# Substitutions in a minibinder against the FZ domain of secreted frizzled-related protein 2

The target was the FZ domain of chicken (Gallus gallus) secreted frizzled-related protein 2, a modulator of Wnt signaling. The site comprised two helical segments and their adjoining loops, with both hydrophobic and polar side chains.

Target sequence: YKRSNCKPIPAPMLLCRGIEYQSMRLPNLLGHETVQEVLEQATTWIPLVQKQCHPDTRKFLCSLFAPVCIDDLDEIIQPCHSLCEEVKESCAPVMSAFGFPWPDMLDCSRFPKDNDLCIPL

Starting minibinder, 84 residues: MTNVERFLAEGERFRARVREVIREHYGDGEPLDVDEVLRRLAEQYAPEDPDMREAIELAKSLAKQFAGPFLAFLEEIRRELAAQ

Folding the sequences together gives this model.
């Protein structure tokens, strides 16, 4: 057996409330190695989701912090480039209005062009 | 009002309040403190302005990870104030 890198998504992780999966794969592509680290870092983004600048902001961010865990898949499932672009188009003006550029960690060029494995709109 | 126009208007109000806090509490050349500016914004404006309260909460949360960019934003506002 391979050891599972799957961890339950903790109930306090409000960023992922309503997401269709219950387990996340760590480490994520943001470099978070523990559930506590993910929870702390994801909490930063709750106020942006609450602005409702895009209906898919939660899906996009949650996929980065808590990637779905799929047994026997070594590849981490990422958001598609198109999902990032749509969220950025709608939410970057909000961040900019309060002094925050769209951060490098969310640069859409980091994400794959739409394919069968990435998360689309 | 479109969502973009609304966010721009919110941003202008936020910038104006930041400008007031900097003008009132920081001398020329005095180091700006991100946490202090945000604390003073919350004390002075959040109790009576729900939109400002939300803006300050967003800025406080993002500044935990992005303090450098936010400090650059505060310094730009101070430079603009000094140029008047």
């Amino acid at each position: 057996y391979k050891r599972s890198n799957c961890k339950p998504i903790p109930a306090p992780m409000l960023l992922c409330r309503g997401i269709e999966y219950q387990s996340m794969r760590l480490p994520n592509l943001l470099g978070h190695e523990t559930v506590q680290e993910v929870l702390e870092q994801a909490t930063t983004w709750i106020p942006l989701v609450q602005k409702q600048c895009h209906p898919d902001t939660r899906k996009f961010l949650c996929s980065l912090f808590a990637p779905v865990c799929i047994d026997d898949l070594d590849e981490i499932i990422q958001p598609c480039h198109s999902l990032c672009e749509e969220v950025k188009e709608s939410c970057a003006p909000v961040m900019s209005a309060f002094g925050f550029p769209w951060p490098d960690m969310l640069d859409c060029s980091r994400f794959p062009k739409d394919n069968d494995l990435c998360i689309p709109l | 009002m479109t969502n973009v126009e609304r966010f721009l208007a919110e941003g202008e109000r936020f910038r104006a309040r930041v400008r007031e806090v900097i003008r009132e509490h920081y001398g020329d050349g005095e180091p700006l403190d991100v946490d202090e500016v945000l604390r003073r914004l919350a004390e002075q404006y959040a109790p009576e302005d729900p939109d400002m309260r939300e803006a300050i909460e967003l800025a406080k949360s993002l500044a935990k990870q992005f303090a450098g960019p936010f400090l650059a934003f505060l310094e730009e506002i101070r430079r603009e104030l000094a140029a008047q």

Helix 3 of the starting binder lay across the site, from target Q41 and T44 to F98 and F100, while helix 1 met target K51, C53, V94 and F98. All complexes were modeled, and the binding outcomes drawn from them are predictions rather than measurements. Each variant was compared with its parent, the best design at that point.

## E10I

E10I seemed to leave predicted affinity intact. In helix 1, the glutamate's salt bridge with target K51 gave way to isoleucine packing against target F98, and contacts near the binder's N terminus rearranged. Gains and losses may have balanced. The starting design remained the parent.

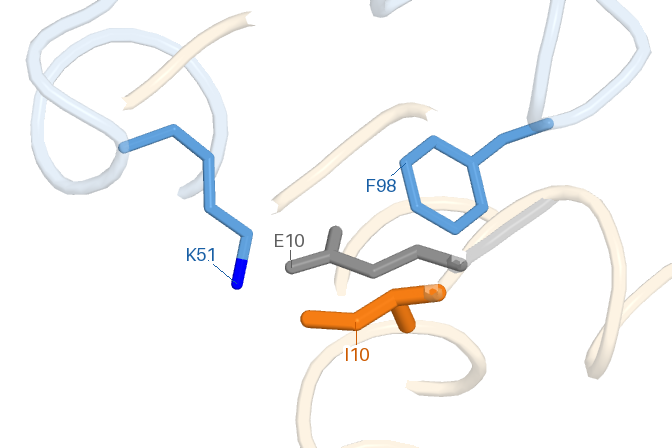
E10I is shown with the old side chain in gray, the new one in orange, and target K51 and F98 in blue. Here and below, any dashes link polar atoms that lie close in one sampled model; only those that persist from model to model count as bonds in the text.

## F14W

The predicted effect of F14W on affinity was beneficial. Both aromatic residues rested against target F98 from helix 1, but tryptophan, whose ring carries an NH donor, also hydrogen-bonded to the F98 backbone. A larger ring with some polarity may suit this spot, although the bond itself need not be the cause. F14W was carried forward.

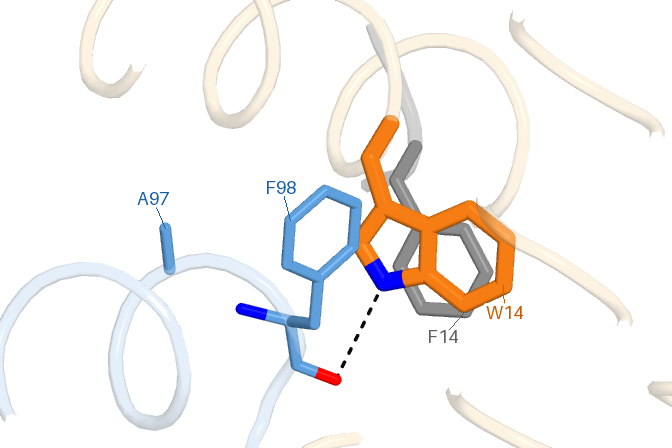
F14W is shown with target A97 and F98.

## F7Q

Built from the F14W parent, the F7Q variant was predicted to be the stronger binder. Phenylalanine in helix 1 had packed against target C53 and V94; glutamine kept the V94 contact and lay along target K51, hydrogen-bonding to it. Binder N3 gained hydrogen bonds to the backbone of target K51 and Q52, and binder V4 took over the C53 contact. Binder E10 lost its salt bridge, and binder L62 its contact with target M95. A slimmer, polar side chain may have let the start of the helix settle against the target. F7Q was carried forward.

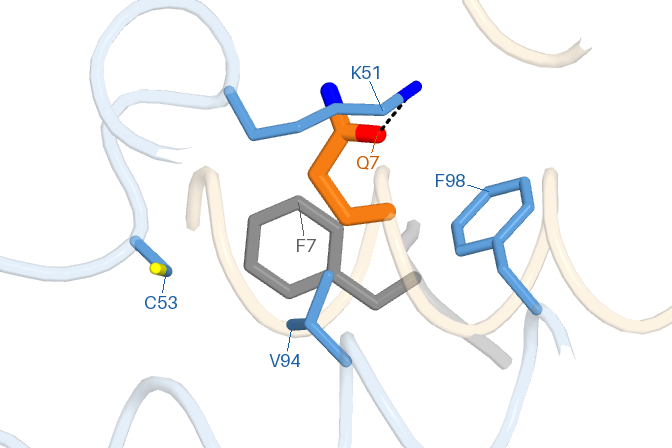
F7Q is shown with target K51, C53, V94 and F98.

## G11M

G11M appeared to diminish computed affinity. Glycine in helix 1 had only grazed target A97 and F98, whereas methionine packed against both and against target V94. Although binder E10 regained its salt bridge, binder N3 lost its hydrogen bonds and V4 its contact with target C53. The added bulk may have displaced the start of the helix. Glycine was retained.

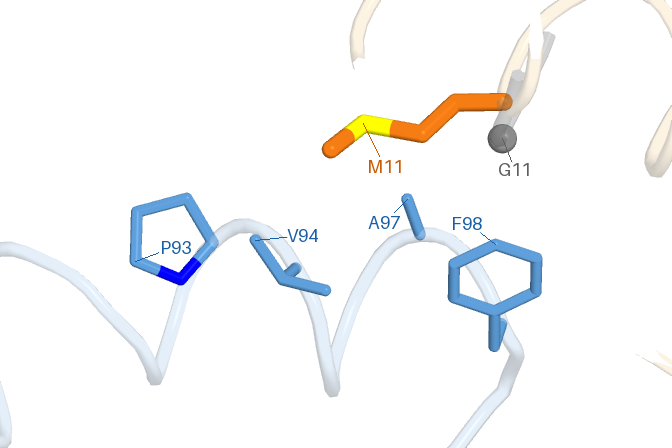
G11M is shown with target P93, V94, A97 and F98.

## G11A

No effect on affinity was predicted for G11A. Alanine fitted against target A97 and F98 while preserving the contacts of binder N3 and V4; farther away, binder Q65 stopped packing against target T44. Position 11 apparently had room for a methyl group but gained little from it. The parent was unchanged.

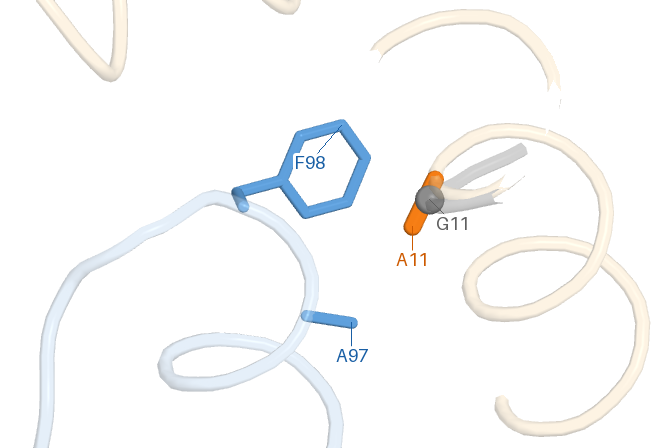
G11A is shown with target A97 and F98.

## Q65N

Made from the F7Q+F14W parent, the Q65N variant was modeled as a slightly stronger binder. Glutamine in helix 3 had hydrogen-bonded to target Q41, its backbone and T44, and had packed against T44. The shorter asparagine kept only the bond to the Q41 side chain, while binder K64 came to rest on T44. The shorter amide may fit this polar edge more easily, but the contacts did not clearly explain the gain. Q65N was carried forward.

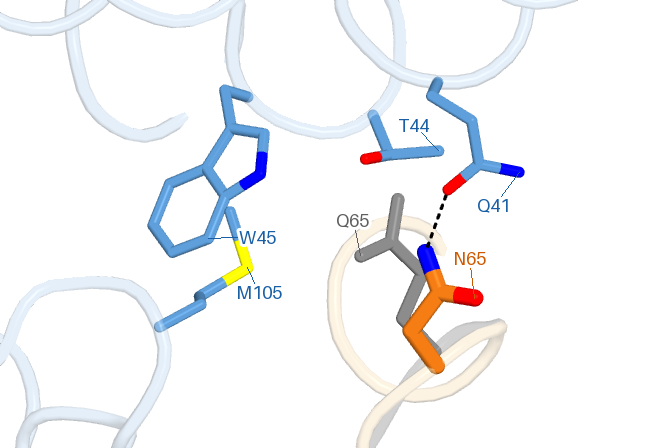
Q65N is shown with target Q41, T44, W45 and M105.

## Q7E

Q7E seemed to preserve predicted affinity. Glutamate, similar in shape to glutamine, still lay against target K51 and V94 and replaced the hydrogen bond to K51 with a salt bridge. Binder N3 lost its bond to the K51 backbone and binder L8 left V94, possibly offsetting any benefit of the charge. Glutamine was retained.

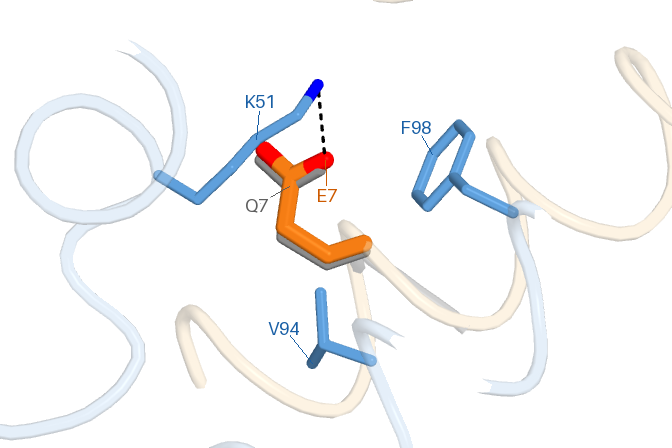
Q7E is shown with target K51, V94 and F98.

## Q7Y

The computed effect of Q7Y on affinity was detrimental. Tyrosine contacted target K51 and V94 and hydrogen-bonded to the K51 backbone, but binder N3 lost its bonds to the target backbone and binder V4 lost target C53. Those contacts had also been absent with phenylalanine, suggesting that an aromatic ring here hindered seating of the helix. The substitution was discarded.

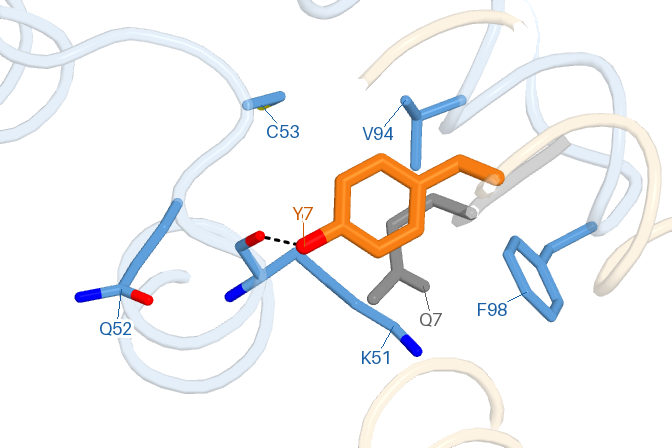
Q7Y is shown with target K51, Q52, C53, V94 and F98.

## S61N

The S61N variant was predicted to bind neither more nor less strongly than its parent. In helix 3, asparagine stayed against target T44 and P47 but lacked serine's hydrogen bond to the T44 backbone. Binder E57 and K64 lost their packing, while binder F66 reached target M105. The serine bond was apparently dispensable or compensated. The parent was kept.

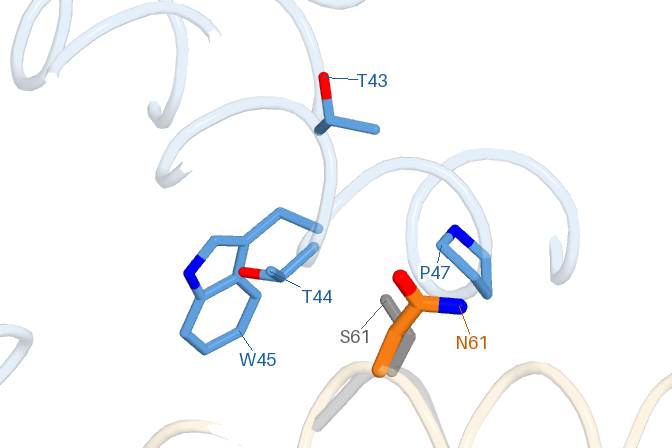
S61N is shown with target T43, T44, W45 and P47.

## K64Y

K64Y appeared to leave modeled affinity intact. Tyrosine retained lysine's contact with target T44 and extended from helix 3 to target E40, adding packing and a hydrogen bond. Binder S61 meanwhile lost its bond to the T44 backbone, which may have canceled the gain. Lysine was retained.

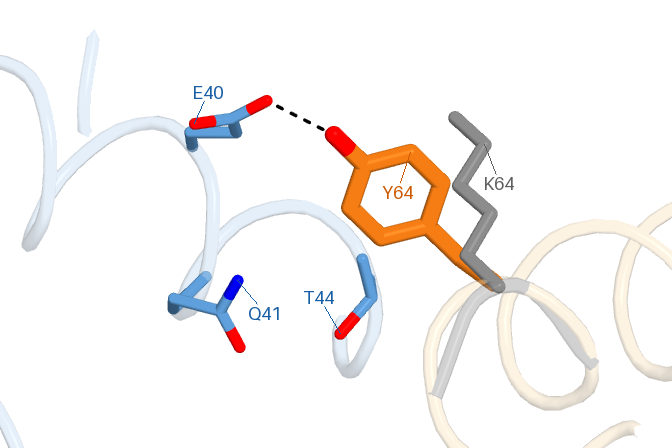
K64Y is shown with target E40, Q41 and T44.

## L58F

For L58F, no effect on affinity was expected from the models. Leucine in helix 3 sat against target P47, L48 and F98, and phenylalanine additionally reached target K51, M95 and F100. Binder N3 exchanged its bonds to the target backbone for contacts with the target Q52 side chain. This hydrophobic patch seemed to accept either residue without rewarding the larger one. Leucine was retained.

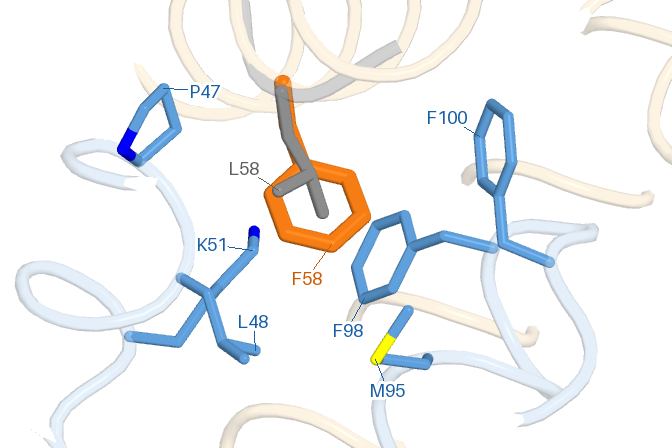
L58F is shown with target P47, L48, K51, M95, F98 and F100.

## D51E

The D51E variant was computed to be neither a stronger nor a weaker binder than its parent. Neither acid at binder position 51, in helix 3, made lasting contact with the target. Target K51 switched its salt bridge from binder E54 to E10, plausibly an even exchange. The substitution was not kept.

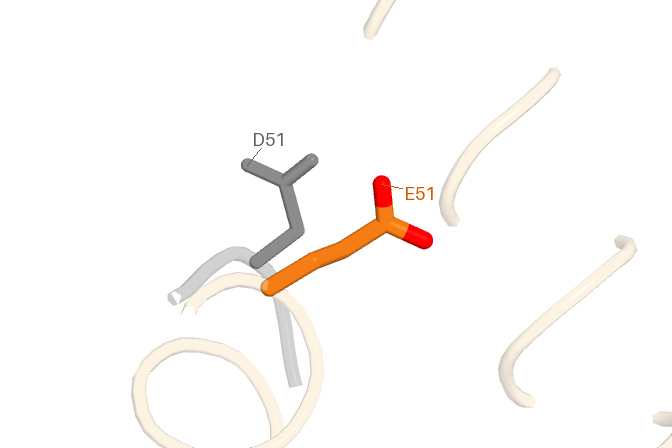
D51E is shown with no target residue near enough to be drawn.

## E54K

E54K seemed not to alter predicted affinity. Glutamate in helix 3 had packed against target K51 and formed a salt bridge with it, whereas lysine scarcely reached it. Tolerance of this charge reversal suggested that the bridge contributed little, as is common for ion pairs exposed to water. The parent was unchanged.

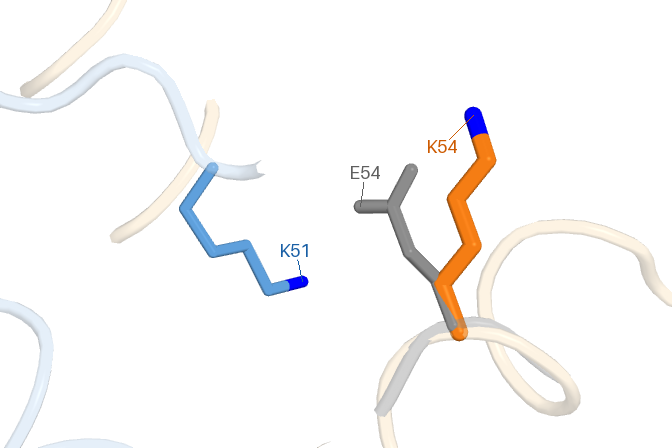
E54K is shown with target K51.

## W14Y

The predicted effect of W14Y on affinity was negligible. Tyrosine remained against target F98 without the backbone hydrogen bond, and binder L58 gained contact with target K51. That bond was therefore probably not essential, and the contacts did not fully explain tryptophan's earlier advantage over phenylalanine. Tryptophan was retained.

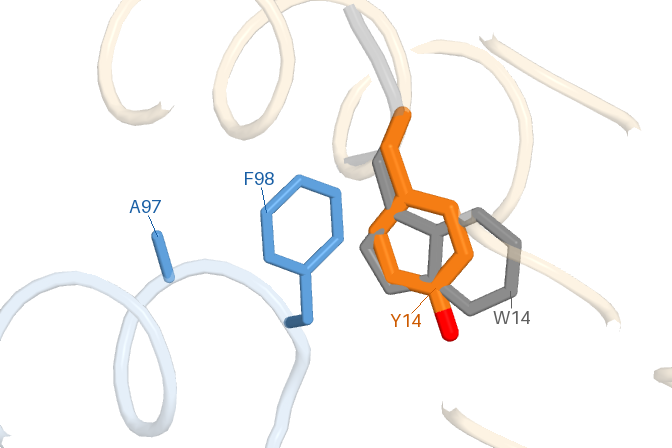
W14Y is shown with target A97 and F98.

## E57F

The E57F variant was modeled as binding about as strongly as its parent. Both side chains leaned on target P47 from helix 3, so the ring found no new partner. Binder N3 gained packing against target Q52, while binder S61 lost its hydrogen bond. The substitution was not kept.

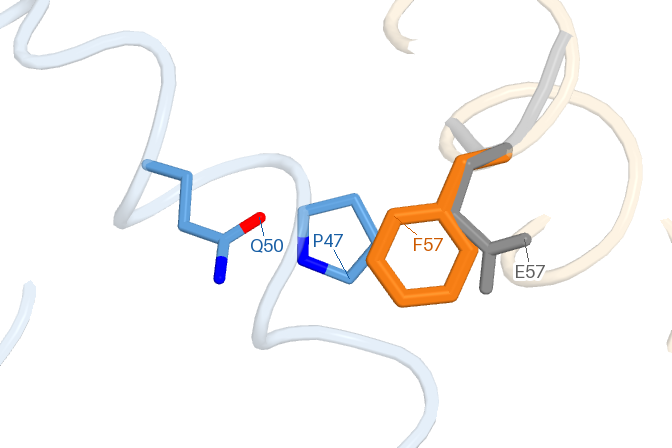
E57F is shown with target P47 and Q50.

## F7Q+F14W+Q65N

The best design overall was F7Q+F14W+Q65N. It was predicted to bind far better than the starting design, and its interface was modeled with confidence.

Final sequence: MTNVERQLAEGERWRARVREVIREHYGDGEPLDVDEVLRRLAEQYAPEDPDMREAIELAKSLAKNFAGPFLAFLEEIRRELAAQ

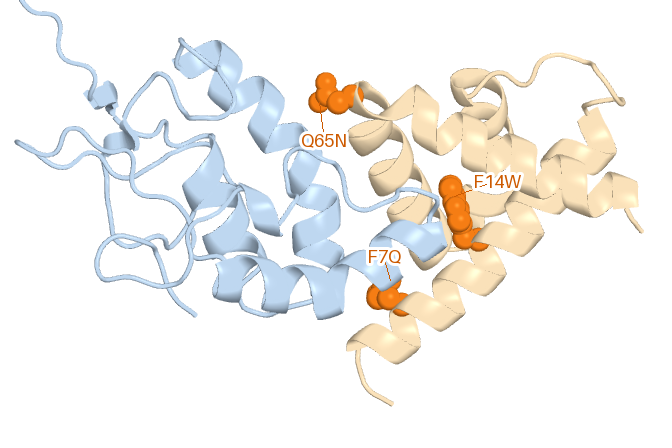
The final complex is shown with the target in pale blue, the binder in pale orange, and the side chains of F7Q+F14W+Q65N as orange spheres.

The predictions favored a binder whose helix 3 covered target W45, P47, L48, F98 and F100 with hydrophobic residues, notably L58, L62, F66, F70 and F73, although only L58 among these was varied. In helix 1, they favored tryptophan or tyrosine at position 14 against target F98, glutamine or glutamate at position 7 beside target K51, and glycine or alanine at position 11. Asparagine was slightly preferred to glutamine at binder position 65, facing target Q41.

Larger rings at binder positions 57, 58 and 64 brought no predicted benefit, and individual salt bridges to target K51 appeared dispensable. The choices to avoid were an aromatic ring at binder position 7 and a long side chain at position 11, both of which coincided with binder N3 and V4 lacking their contacts along target K51 to C53.